A surface that mixes aromatic and aliphatic side chains with charges and exposed backbone poses a double problem: a binder must cover the greasy parts without stranding the polar ones. Here the surface belonged to a ferredoxin from Pseudomonadota, and the binder was an antibody Fv.

Target: MYVILTSKPGQFRTELAPGMAQVEAYDYLFYGRKRAGFVVASIEHEVKVRVIDESADEPVVNLVPSKFLEKFDTLAAARAQLESLSHFGSMDIQLVKQ

Starting antibody: VH: QVQLQESGPGLVKPSETLSLTCTVSGFSLELNIWHWVRQAPGKGLEWLGVIMALGDTKYNTPFTSRLTISVDTSKNQFSLKLSSVTAADTAVYYCARQEFRGLGHWGQGTLVTVSS VL: EIVLTQSPDFQSVTPKEKVTITCRASQSISTNAHWYQQKPDQSPKLLIKHASTLESGIPSRFSGSGSGTDFTLTINSLEAEDAATYYCQQHYKNTLTFGQGTKLEIK

A model of the two together, with the target as the first chain:
């Protein structure tokens, strides 16, 4: 079972929780500029994930139950979901594996 | 099964701003590409614009000066604002999820009437 | 802007007939044409994606073909429930446009 953790520079970041393992990470580039980071993680059981709101001077931590994260049965399904984000018209949208 | 739901005022006065929200369930907002489409009574489908996950927006040319599409990931919602409306903006408004290059999931639509 | 022109605008048909609807793009869109059915007071429903791929749950009497500028939706052995308006849609560049629609009525 896999999930995708999202972070957006200057807005929020999402941390791996105990019970998750990072499998792959990607930078989402829009015309060469990073707009997001994605972490594909394996998940063994439901946990609370730390989502740190960084839009203000003092960070705010939100604990988000992983039951609200979209689940993927296979790594290939998770990769396909991320790749679908680059399929809009002829725009320069790239996923760059880390 | 409908996993997108439009909401907002059904009546808007001329010159004001039309504001609608699409609430999404079963899909992550930031992992998908979202569209607004409208249909005037008795007329065809008209694409308004798109918001790409965490990317930028694109608007159909006639609407570039009046249309704003935005997201609220904390509520799993995306929104439409159309400023300076006239009777010509009376339509059923649909939100939709992109599947490859087509629109595979649609809301039920909400009628917005522009009238004084 | 890519303009999609459907033909015909309207057609009155008898059940069990074969129906063909065409869509012409003002410039090549490769296979990036999609077809929708819309019944009165309902949301559009995706029928055919990528010119010829039948969407899951759509009856096999529906088929699509074409590439470049000329695309066809075919309904083989029309049923009464197929009375609807049909739209083609393109998404090749940074915009998305619909054809003007083709209304099918059953005699």
């Amino acid at each position: 079972m896999y999930v995708i953790l999202t972070s957006k520079p200057g807005q929020f970041r999402t941390e791996l929780a105990p019970g998750m393992a990072q499998v792959e990470a990607y930078d989402y580039l829009f015309y060469g500029r990073k707009r997001a980071g994605f972490v594909v993680a394996s998940i063994e059981h439901e946990v609370k994930v730390r989502v740190i709101d960084e839009s203000a001077d003092e960070p705010v931590v939100n604990l988000v139950p992983s039951k609200f994260l979209e689940k993927f049965d296979t790594l290939a399904a998770a990769r396909a979901q991320l790749e679908s984000l680059s399929h809009f018209g002829s725009m320069d949208i790239q996923l760059v594996k880390q | 099964q409908v996993q997108l739901q439009e909401s907002g005022p059904g009546l808007v006065k001329p010159s004001e701003t039309l504001s609608l929200t699409c609430t999404v369930s079963g899909f992550s907002l930031e992992l998908n590409i979202w569209h607004w489409v409208r249909q005037a009574p008795g007329k065809g489908l008209e694409w308004l614009g798109v918001i790409m996950a965490l990317g930028d927006t694109k608007y159909n040319t006639p609407f570039t000066s009046r249309l704003t599409i935005s997201v609220d990931t904390s509520k799993n919602q995306f929104s439409l604002k159309l400023s300076s409306v006239t009777a010509a903006d009376t339509a059923v408004y649909y939100c939709a999820r992109q599947e490859f290059r087509g629109l595979g999931h649609w809301g039920q639509g909400t009628l917005v009437t522009v009238s004084s | 802007e890519i303009v999609l022109t459907q033909s015909p605008d309207f057609q009155s048909v008898t059940p069990k007939e074969k129906v063909t609807i065409t869509c012409r793009a003002s410039q090549s869109i490769s296979t990036n044409a999609h077809w929708y059915q819309q019944k009165p007071d309902q949301s559009p429903k995706l029928l055919i994606k990528h010119a010829s791929t039948l969407e899951s749950g759509i009856p096999s009497r529906f088929s699509g073909s074409g590439s470049g500028t000329d695309f066809t939706l075919t309904i083989n052995s029309l049923e009464a429930e197929d009375a609807a308006t049909y739209y083609c849609q393109q998404h090749y560049k940074n915009t998305l446009t619909f054809g003007q629609g083709t209304k099918l009525e059953i005699k």

All structures and outcomes came from computational prediction of the interface, not from measurement. Numbering runs sequentially along each chain, and residues without a heavy-chain or light-chain label belong to the target. Each trial modified the reference, meaning the best design so far.

## Trial 1: Light-chain H91I

Light-chain His91 lay against Phe88. Compared with the starting reference, H91I produced looser predicted binding. No reliable pose emerged to show why.

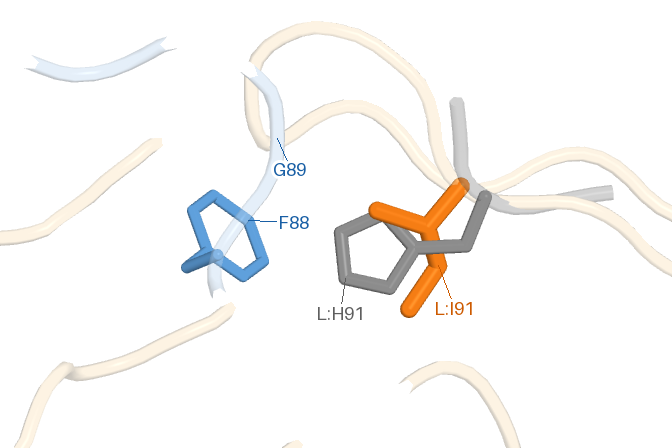
Light-chain H91I overlaid on the earlier pose near Phe88 and Gly89, with the old side chain gray, the new orange and target residues blue. Each close-up shows one of several predicted models, with close polar atoms joined by dashes; some don't hold up in repeat predictions, and the text doesn't count them.

## Trial 2: Both chains together

Heavy-chain L31V and R101S accompanied light-chain H91R. The leucine had touched Ile4 and Phe38, the arginine had hydrogen-bonded to the Gly89 backbone, and the histidine had met Phe88. The set was predicted to leave a poorer binder. Its placement was uncertain, and no single replacement could be blamed.

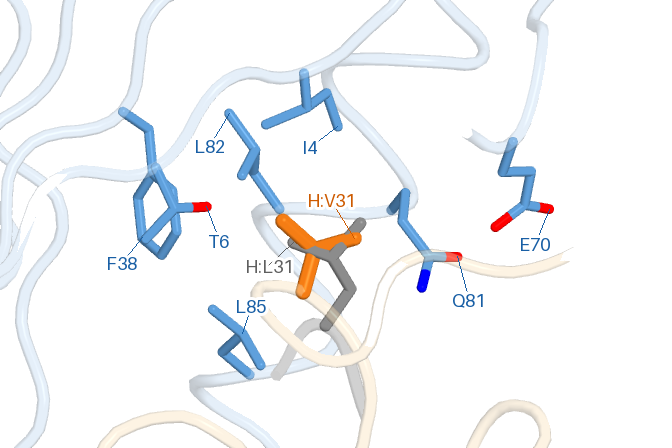
Heavy-chain L31V among Ile4, Phe38 and Gln81.

## Trial 3: Three nonpolar replacements

Heavy-chain H35A joined light-chain H91F and K93L. The first histidine had grazed Phe88, the second had rested on it, and the lysine had brushed Gly89 and Ser90. With these replacements, computed affinity fell, and the model was too uncertain to explain it.

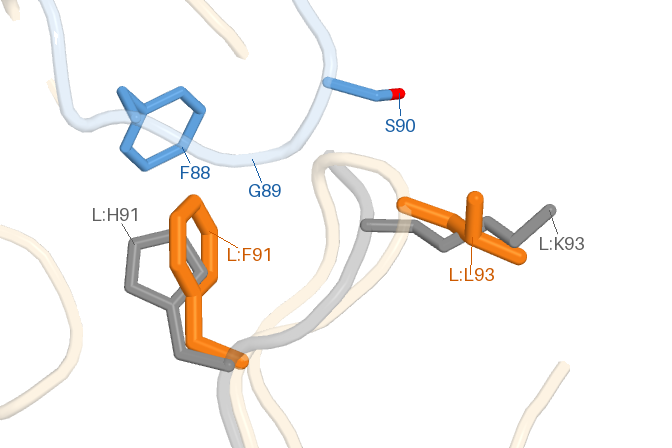
Light-chain H91F and K93L overlaid on the earlier pose beside Phe88, Gly89 and Ser90.

## Trial 4: A hydroxyl and an amide

Heavy-chain F27Y altered a ring that skimmed Glu70, and light-chain H91N replaced the histidine on Phe88. The pair produced tighter predicted binding and became the reference.

The tyrosine settled against Glu70. The asparagine kept the Phe88 contact and hydrogen-bonded to the Gly89 backbone through both its side chain and its own backbone. A small amide probably suited this loop by satisfying exposed peptide groups, though neither replacement was tested alone.

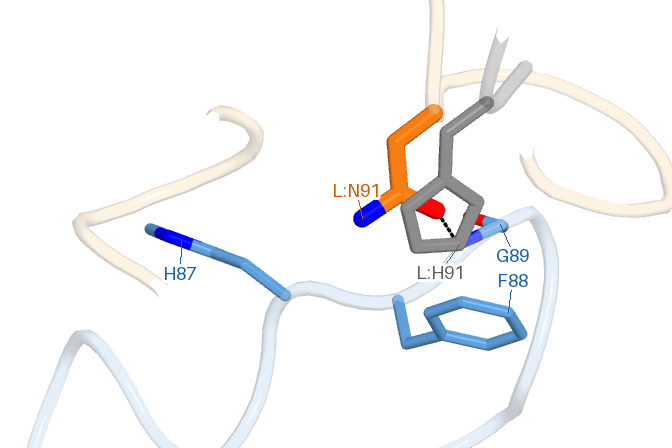
Light-chain H91N beside His87, Phe88 and Gly89.

## Trial 5: A leucine and two arginines

Heavy-chain L54Y, R97W and R101S replaced a leucine touching Lys8, Tyr28, Arg35 and Ala36, and arginines bonded to Gln81 and the Gly89 backbone, respectively. The prediction was a much poorer binder, without a dependable pose. Losing the arginines' hydrogen bonds may have contributed.

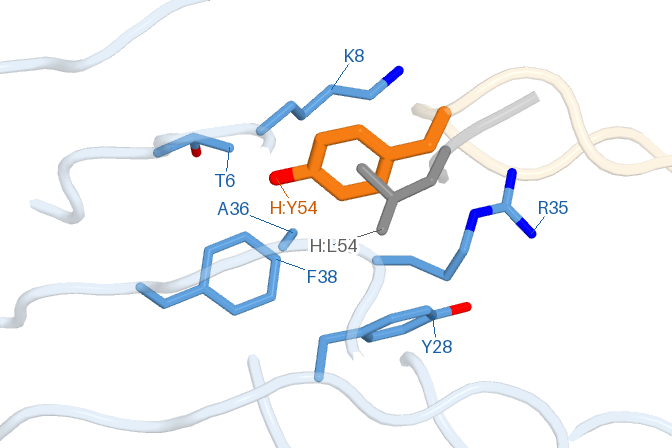
Heavy-chain L54Y near Lys8, Tyr28, Arg35 and Ala36.

## Trial 6: Light-chain Y92R and L96Y

Light-chain Tyr92 had only brushed Gly89 and Ser90, as light-chain Leu96 had Phe88. With Y92R and L96Y, modelled affinity dropped sharply. No trustworthy structure resulted, but faint contact evidently did not make both positions free to vary.

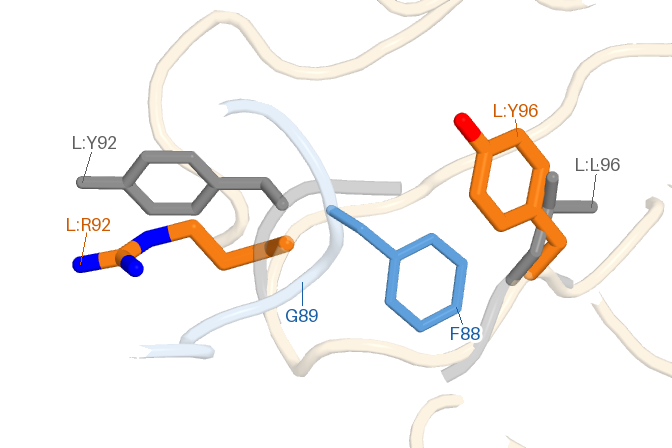
Light-chain Y92R and L96Y overlaid on the earlier pose near Phe88 and Gly89.

## Trial 7: Heavy-chain M52F

Heavy-chain Met52 rested on Phe88 and Met91. M52F produced far tighter predicted binding and was carried forward.

The phenylalanine kept both partners and reached Phe30 and Ile93, while backbone hydrogen bonds formed elsewhere with Lys8 and Ser90. A broad, rigid ring probably filled this hydrophobic cluster better than a flexible thioether, and had less freedom to lose on binding.

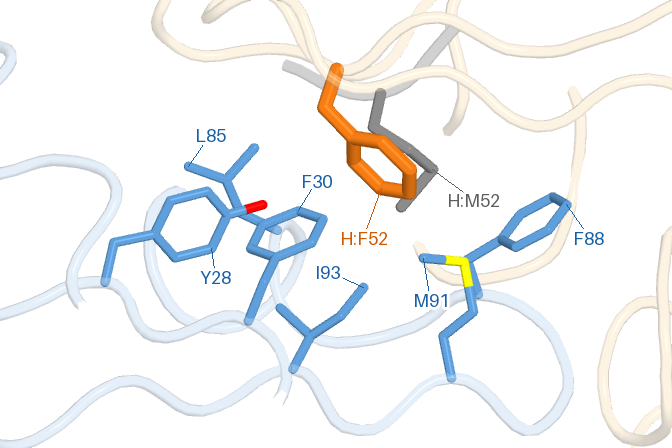
Heavy-chain M52F among Phe30, Phe88, Met91 and Ile93.

## Trial 8: Heavy-chain F100P

Heavy-chain Phe100 made only glancing contact with His87. F100P was predicted to leave a far poorer binder, with no settled pose. Proline restricts the backbone and may have disturbed the loop in this particular sequence.

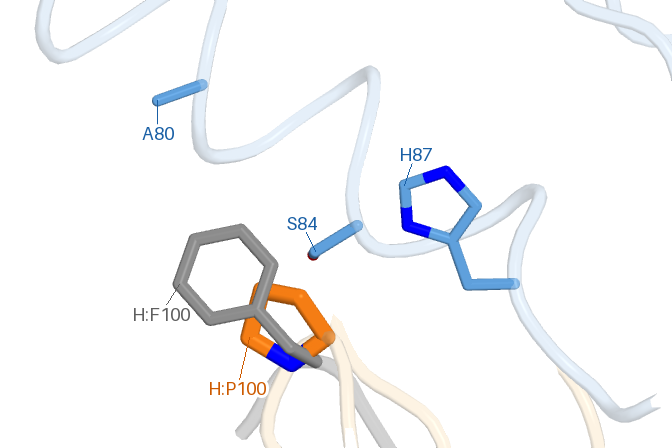
Heavy-chain F100P near Ala80, Ser84 and His87.

## Trial 9: Heavy-chain Y27F and F100P

Heavy-chain Y27F removed the hydroxyl from the ring on Glu70, while F100P again replaced the ring near His87. Expected affinity fell steeply against the reference. The pose was again unresolved, and the shared proline was the likelier cause.

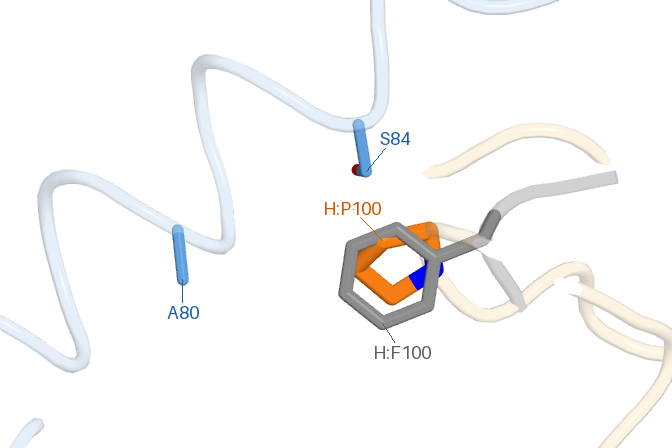
Heavy-chain F100P beside Ala80 and Ser84.

## Trial 10: Three rings

Heavy-chain L54F, K58H and E99Y replaced a leucine contacting Lys8 and Ala36, a lysine on Phe88, and a glutamate with no lasting partner. Together they produced tighter predicted binding and became the reference.

The phenylalanine met Tyr28 and Arg35, the histidine spanned Phe88 and Met91, and the tyrosine covered Gln81 and Ser84 on the helix. Light-chain Tyr92 took over backbone bonding to Ser90 from light-chain Asn94. Wider coverage by flat side chains plausibly explained the gain.

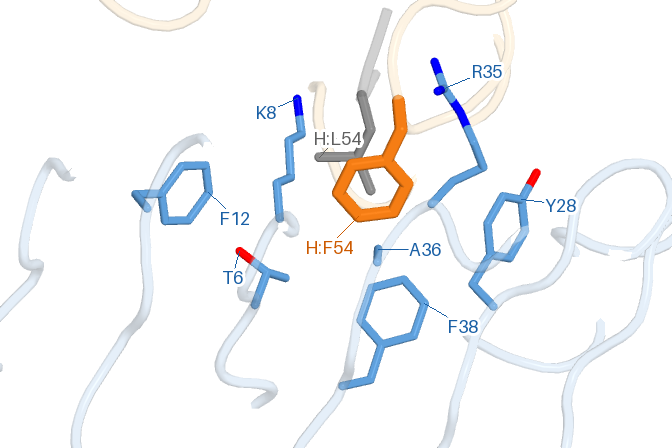
Heavy-chain L54F near Lys8, Tyr28, Arg35 and Ala36.

## Trial 11: Heavy-chain Y27F

Heavy-chain Tyr27 leaned on Glu70. Y27F alone was predicted to leave the binder essentially unchanged, and the tyrosine stayed. The contact faded at little cost, suggesting that light-chain H91N had mattered more in trial 4.

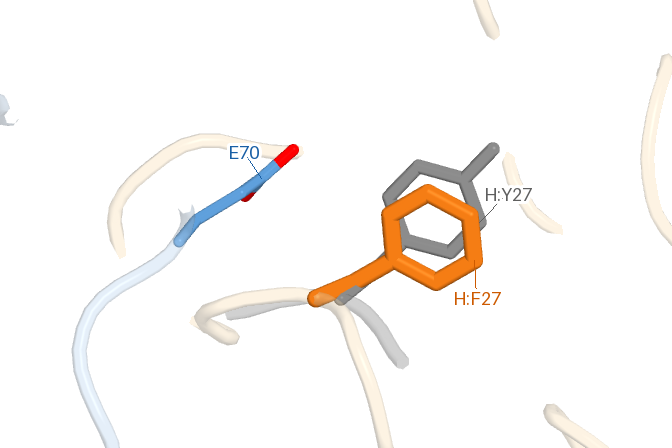
Heavy-chain Y27F beside Glu70.

## Trial 12: Heavy-chain Q98N

Heavy-chain Gln98 hydrogen-bonded to the His87 backbone. With Q98N, computed affinity fell. That bond survived, and heavy-chain Arg101 gained others to His87, but backbone bonds to Glu70 and Ser90 vanished, as did heavy-chain Tyr99's contact with Gln81. The shorter amide may have kept its partner by shifting the whole interface.

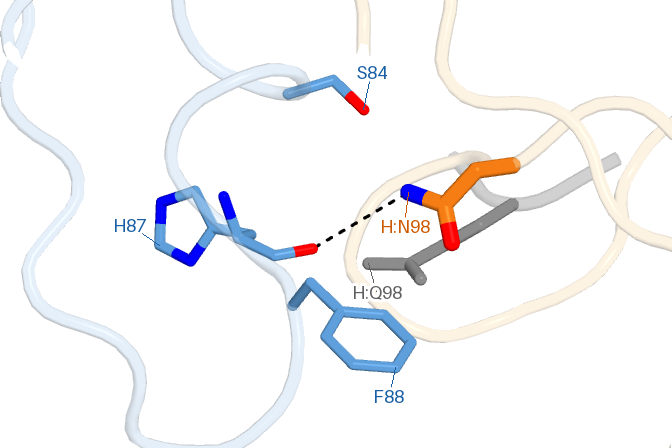
Heavy-chain Q98N near Ser84, His87 and Phe88.

## Trial 13: Two reversions and a proline

Heavy-chain Y27F, A53P and Y99E changed the residues lying on Glu70, on Leu85, and across Gln81 and Ser84. Predicted binding was about equivalent, so the reference stood. The proline kept Leu85 and added Tyr28, whereas the glutamate lost the helix and the Glu70 contact weakened. Gains and losses may have cancelled.

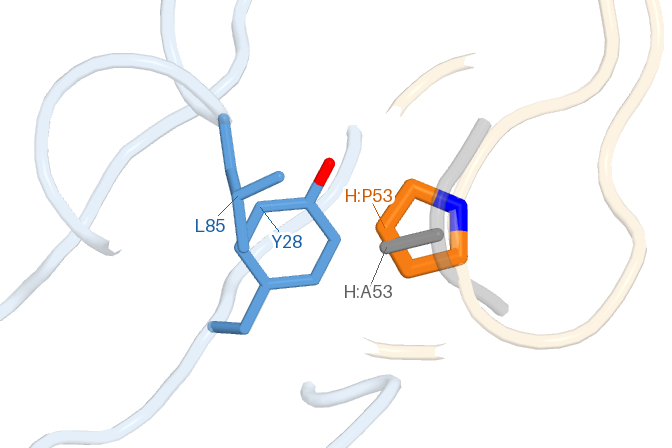
Heavy-chain A53P with Tyr28 and Leu85.

## Trial 14: Facing strand and loop

Heavy-chain E30L and V50F came with light-chain Y92N. The glutamate had hydrogen-bonded to Thr6, the valine had touched Phe88, and the tyrosine had paired backbones with Ser90. A much poorer binder was predicted. Without a credible pose, a lost Thr6 bond or crowding at Phe88 remained conjecture.

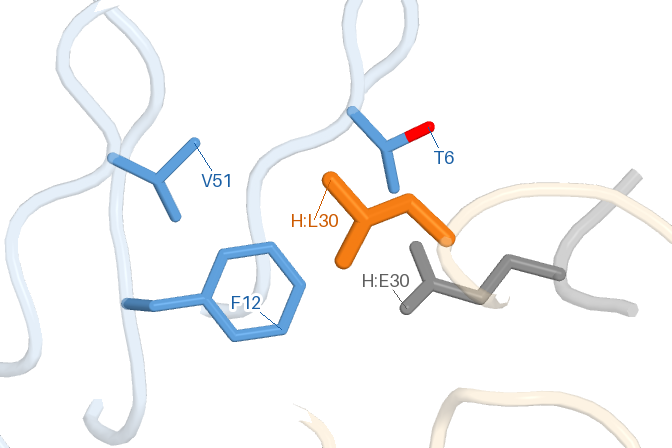
Heavy-chain E30L near the target's Thr6, Phe12 and Val51.

## Trial 15: Heavy-chain Y99H

Heavy-chain Tyr99 covered Gln81 and Ser84. With Y99H, modelled affinity declined. The smaller ring scarcely reached either, suggesting that this packing was useful and that accompanying replacements had offset its loss in trial 13.

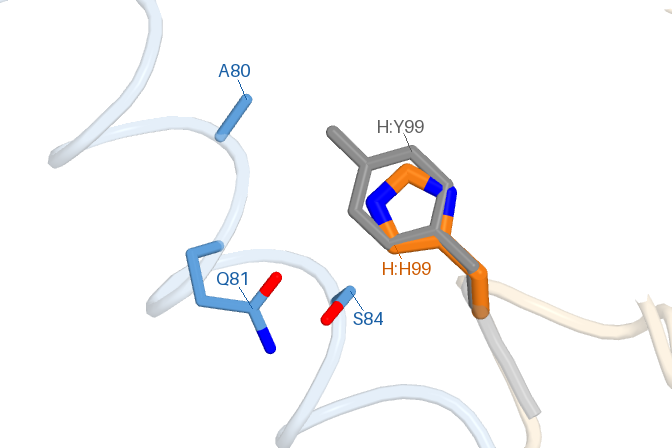
Heavy-chain Y99H beside Ala80, Gln81 and Ser84.

## Trial 16: Two charges and a valine

Heavy-chain S28K, A53V and F54D replaced a serine whose backbone bonded to Glu70, an alanine on Leu85, and a ring on Tyr28 and Arg35. They produced looser predicted binding.

The lysine met Phe68 instead, the valine added Lys8, Tyr28 and Phe38, and the aspartate formed a salt bridge with Arg35. Light-chain Asn94 lost Met91. Because charges are costly to strip of water, the ion pair may not have repaid the lost ring and hydrogen bonds.

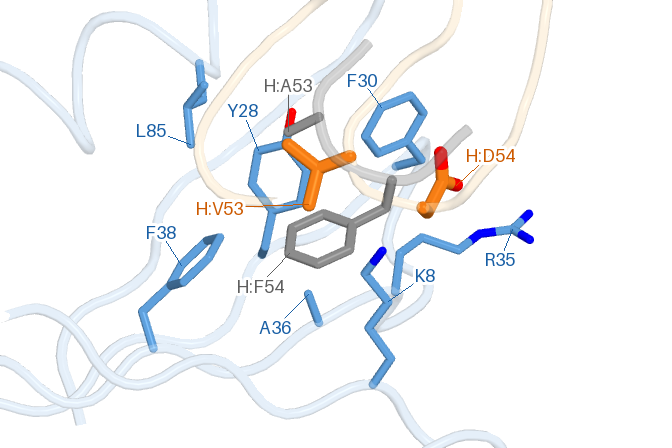
Heavy-chain F54D and A53V among Tyr28, Arg35, Phe38 and Leu85.

## Trial 17: An amide and two prolines

Heavy-chain I33N and A53P replaced residues touching Leu85, and heavy-chain F100P removed a ring that now lay along Ala80, Glu83, Ser84 and His87. The combination was predicted to make a better binder and became the reference.

The asparagine hydrogen-bonded to the Leu85 backbone, heavy-chain Pro53 stayed against Leu85, and the backbone of heavy-chain Pro100 bonded to His87. Hydrogen bonds around Gly89 and Ser90 were partly lost and partly exchanged. Given trials 8 and 9, the effect of F100P apparently depended on the surrounding sequence, although no trial isolated what accommodated it.

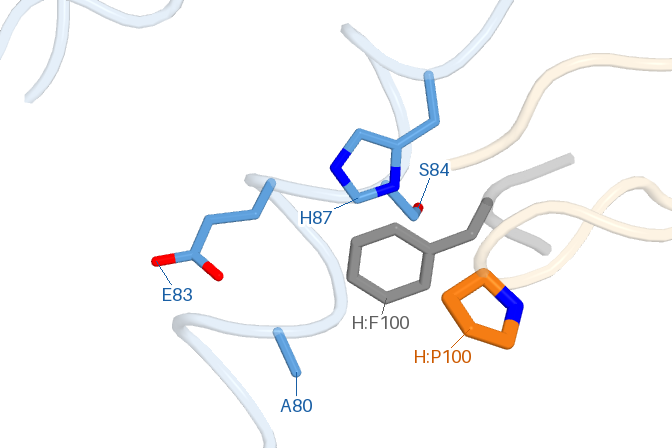
Heavy-chain F100P beside Ala80, Glu83, Ser84 and His87.

## What the predictions favored

The best design carried heavy-chain F27Y, I33N, M52F, A53P, L54F, K58H, E99Y and F100P with light-chain H91N. Its interface was confidently modelled, and it was predicted to bind far better than the start.

Final antibody: VH: QVQLQESGPGLVKPSETLSLTCTVSGYSLELNNWHWVRQAPGKGLEWLGVIFPFGDTHYNTPFTSRLTISVDTSKNQFSLKLSSVTAADTAVYYCARQYPRGLGHWGQGTLVTVSS VL: EIVLTQSPDFQSVTPKEKVTITCRASQSISTNAHWYQQKPDQSPKLLIKHASTLESGIPSRFSGSGSGTDFTLTINSLEAEDAATYYCQQNYKNTLTFGQGTKLEIK

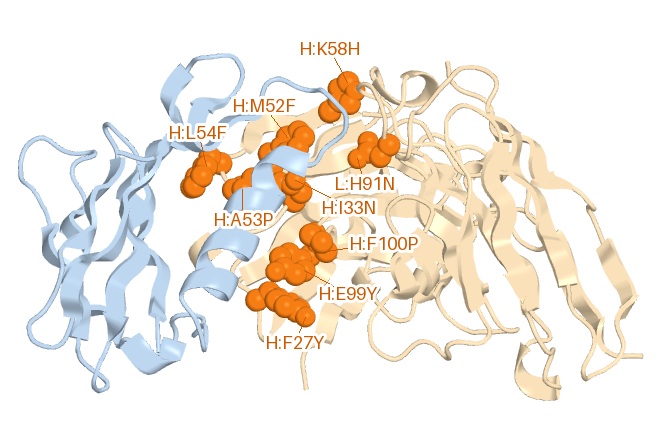
The final complex, with the target pale blue, the binder pale orange and side chains differing from the start as orange spheres.

The predictions favored an aromatic core with precisely placed polar groups around it. The clearest preference was phenylalanine at heavy-chain 52, against Phe30, Phe88, Met91 and Ile93. Rings at heavy-chain 54, 58 and 99 jointly extended the coverage, with tyrosine preferred over histidine at 99. The target's exposed backbone suited amides: asparagine at light-chain 91 and heavy-chain 33, each introduced in combination, and the longer glutamine at heavy-chain 98. Heavy-chain Leu31 on Ile4 and Phe38, and heavy-chain Asp56 paired with Arg35, appeared in both the first and final interfaces.

The predictions disfavored isoleucine at light-chain 91 and a shorter amide at heavy-chain 98. They also disfavored combinations that removed heavy-chain Arg97 or Arg101, put aspartate at heavy-chain 54, or enlarged heavy-chain Val50 or light-chain Leu96 beside Phe88. Proline at heavy-chain 100 was favored only alongside suitable changes elsewhere.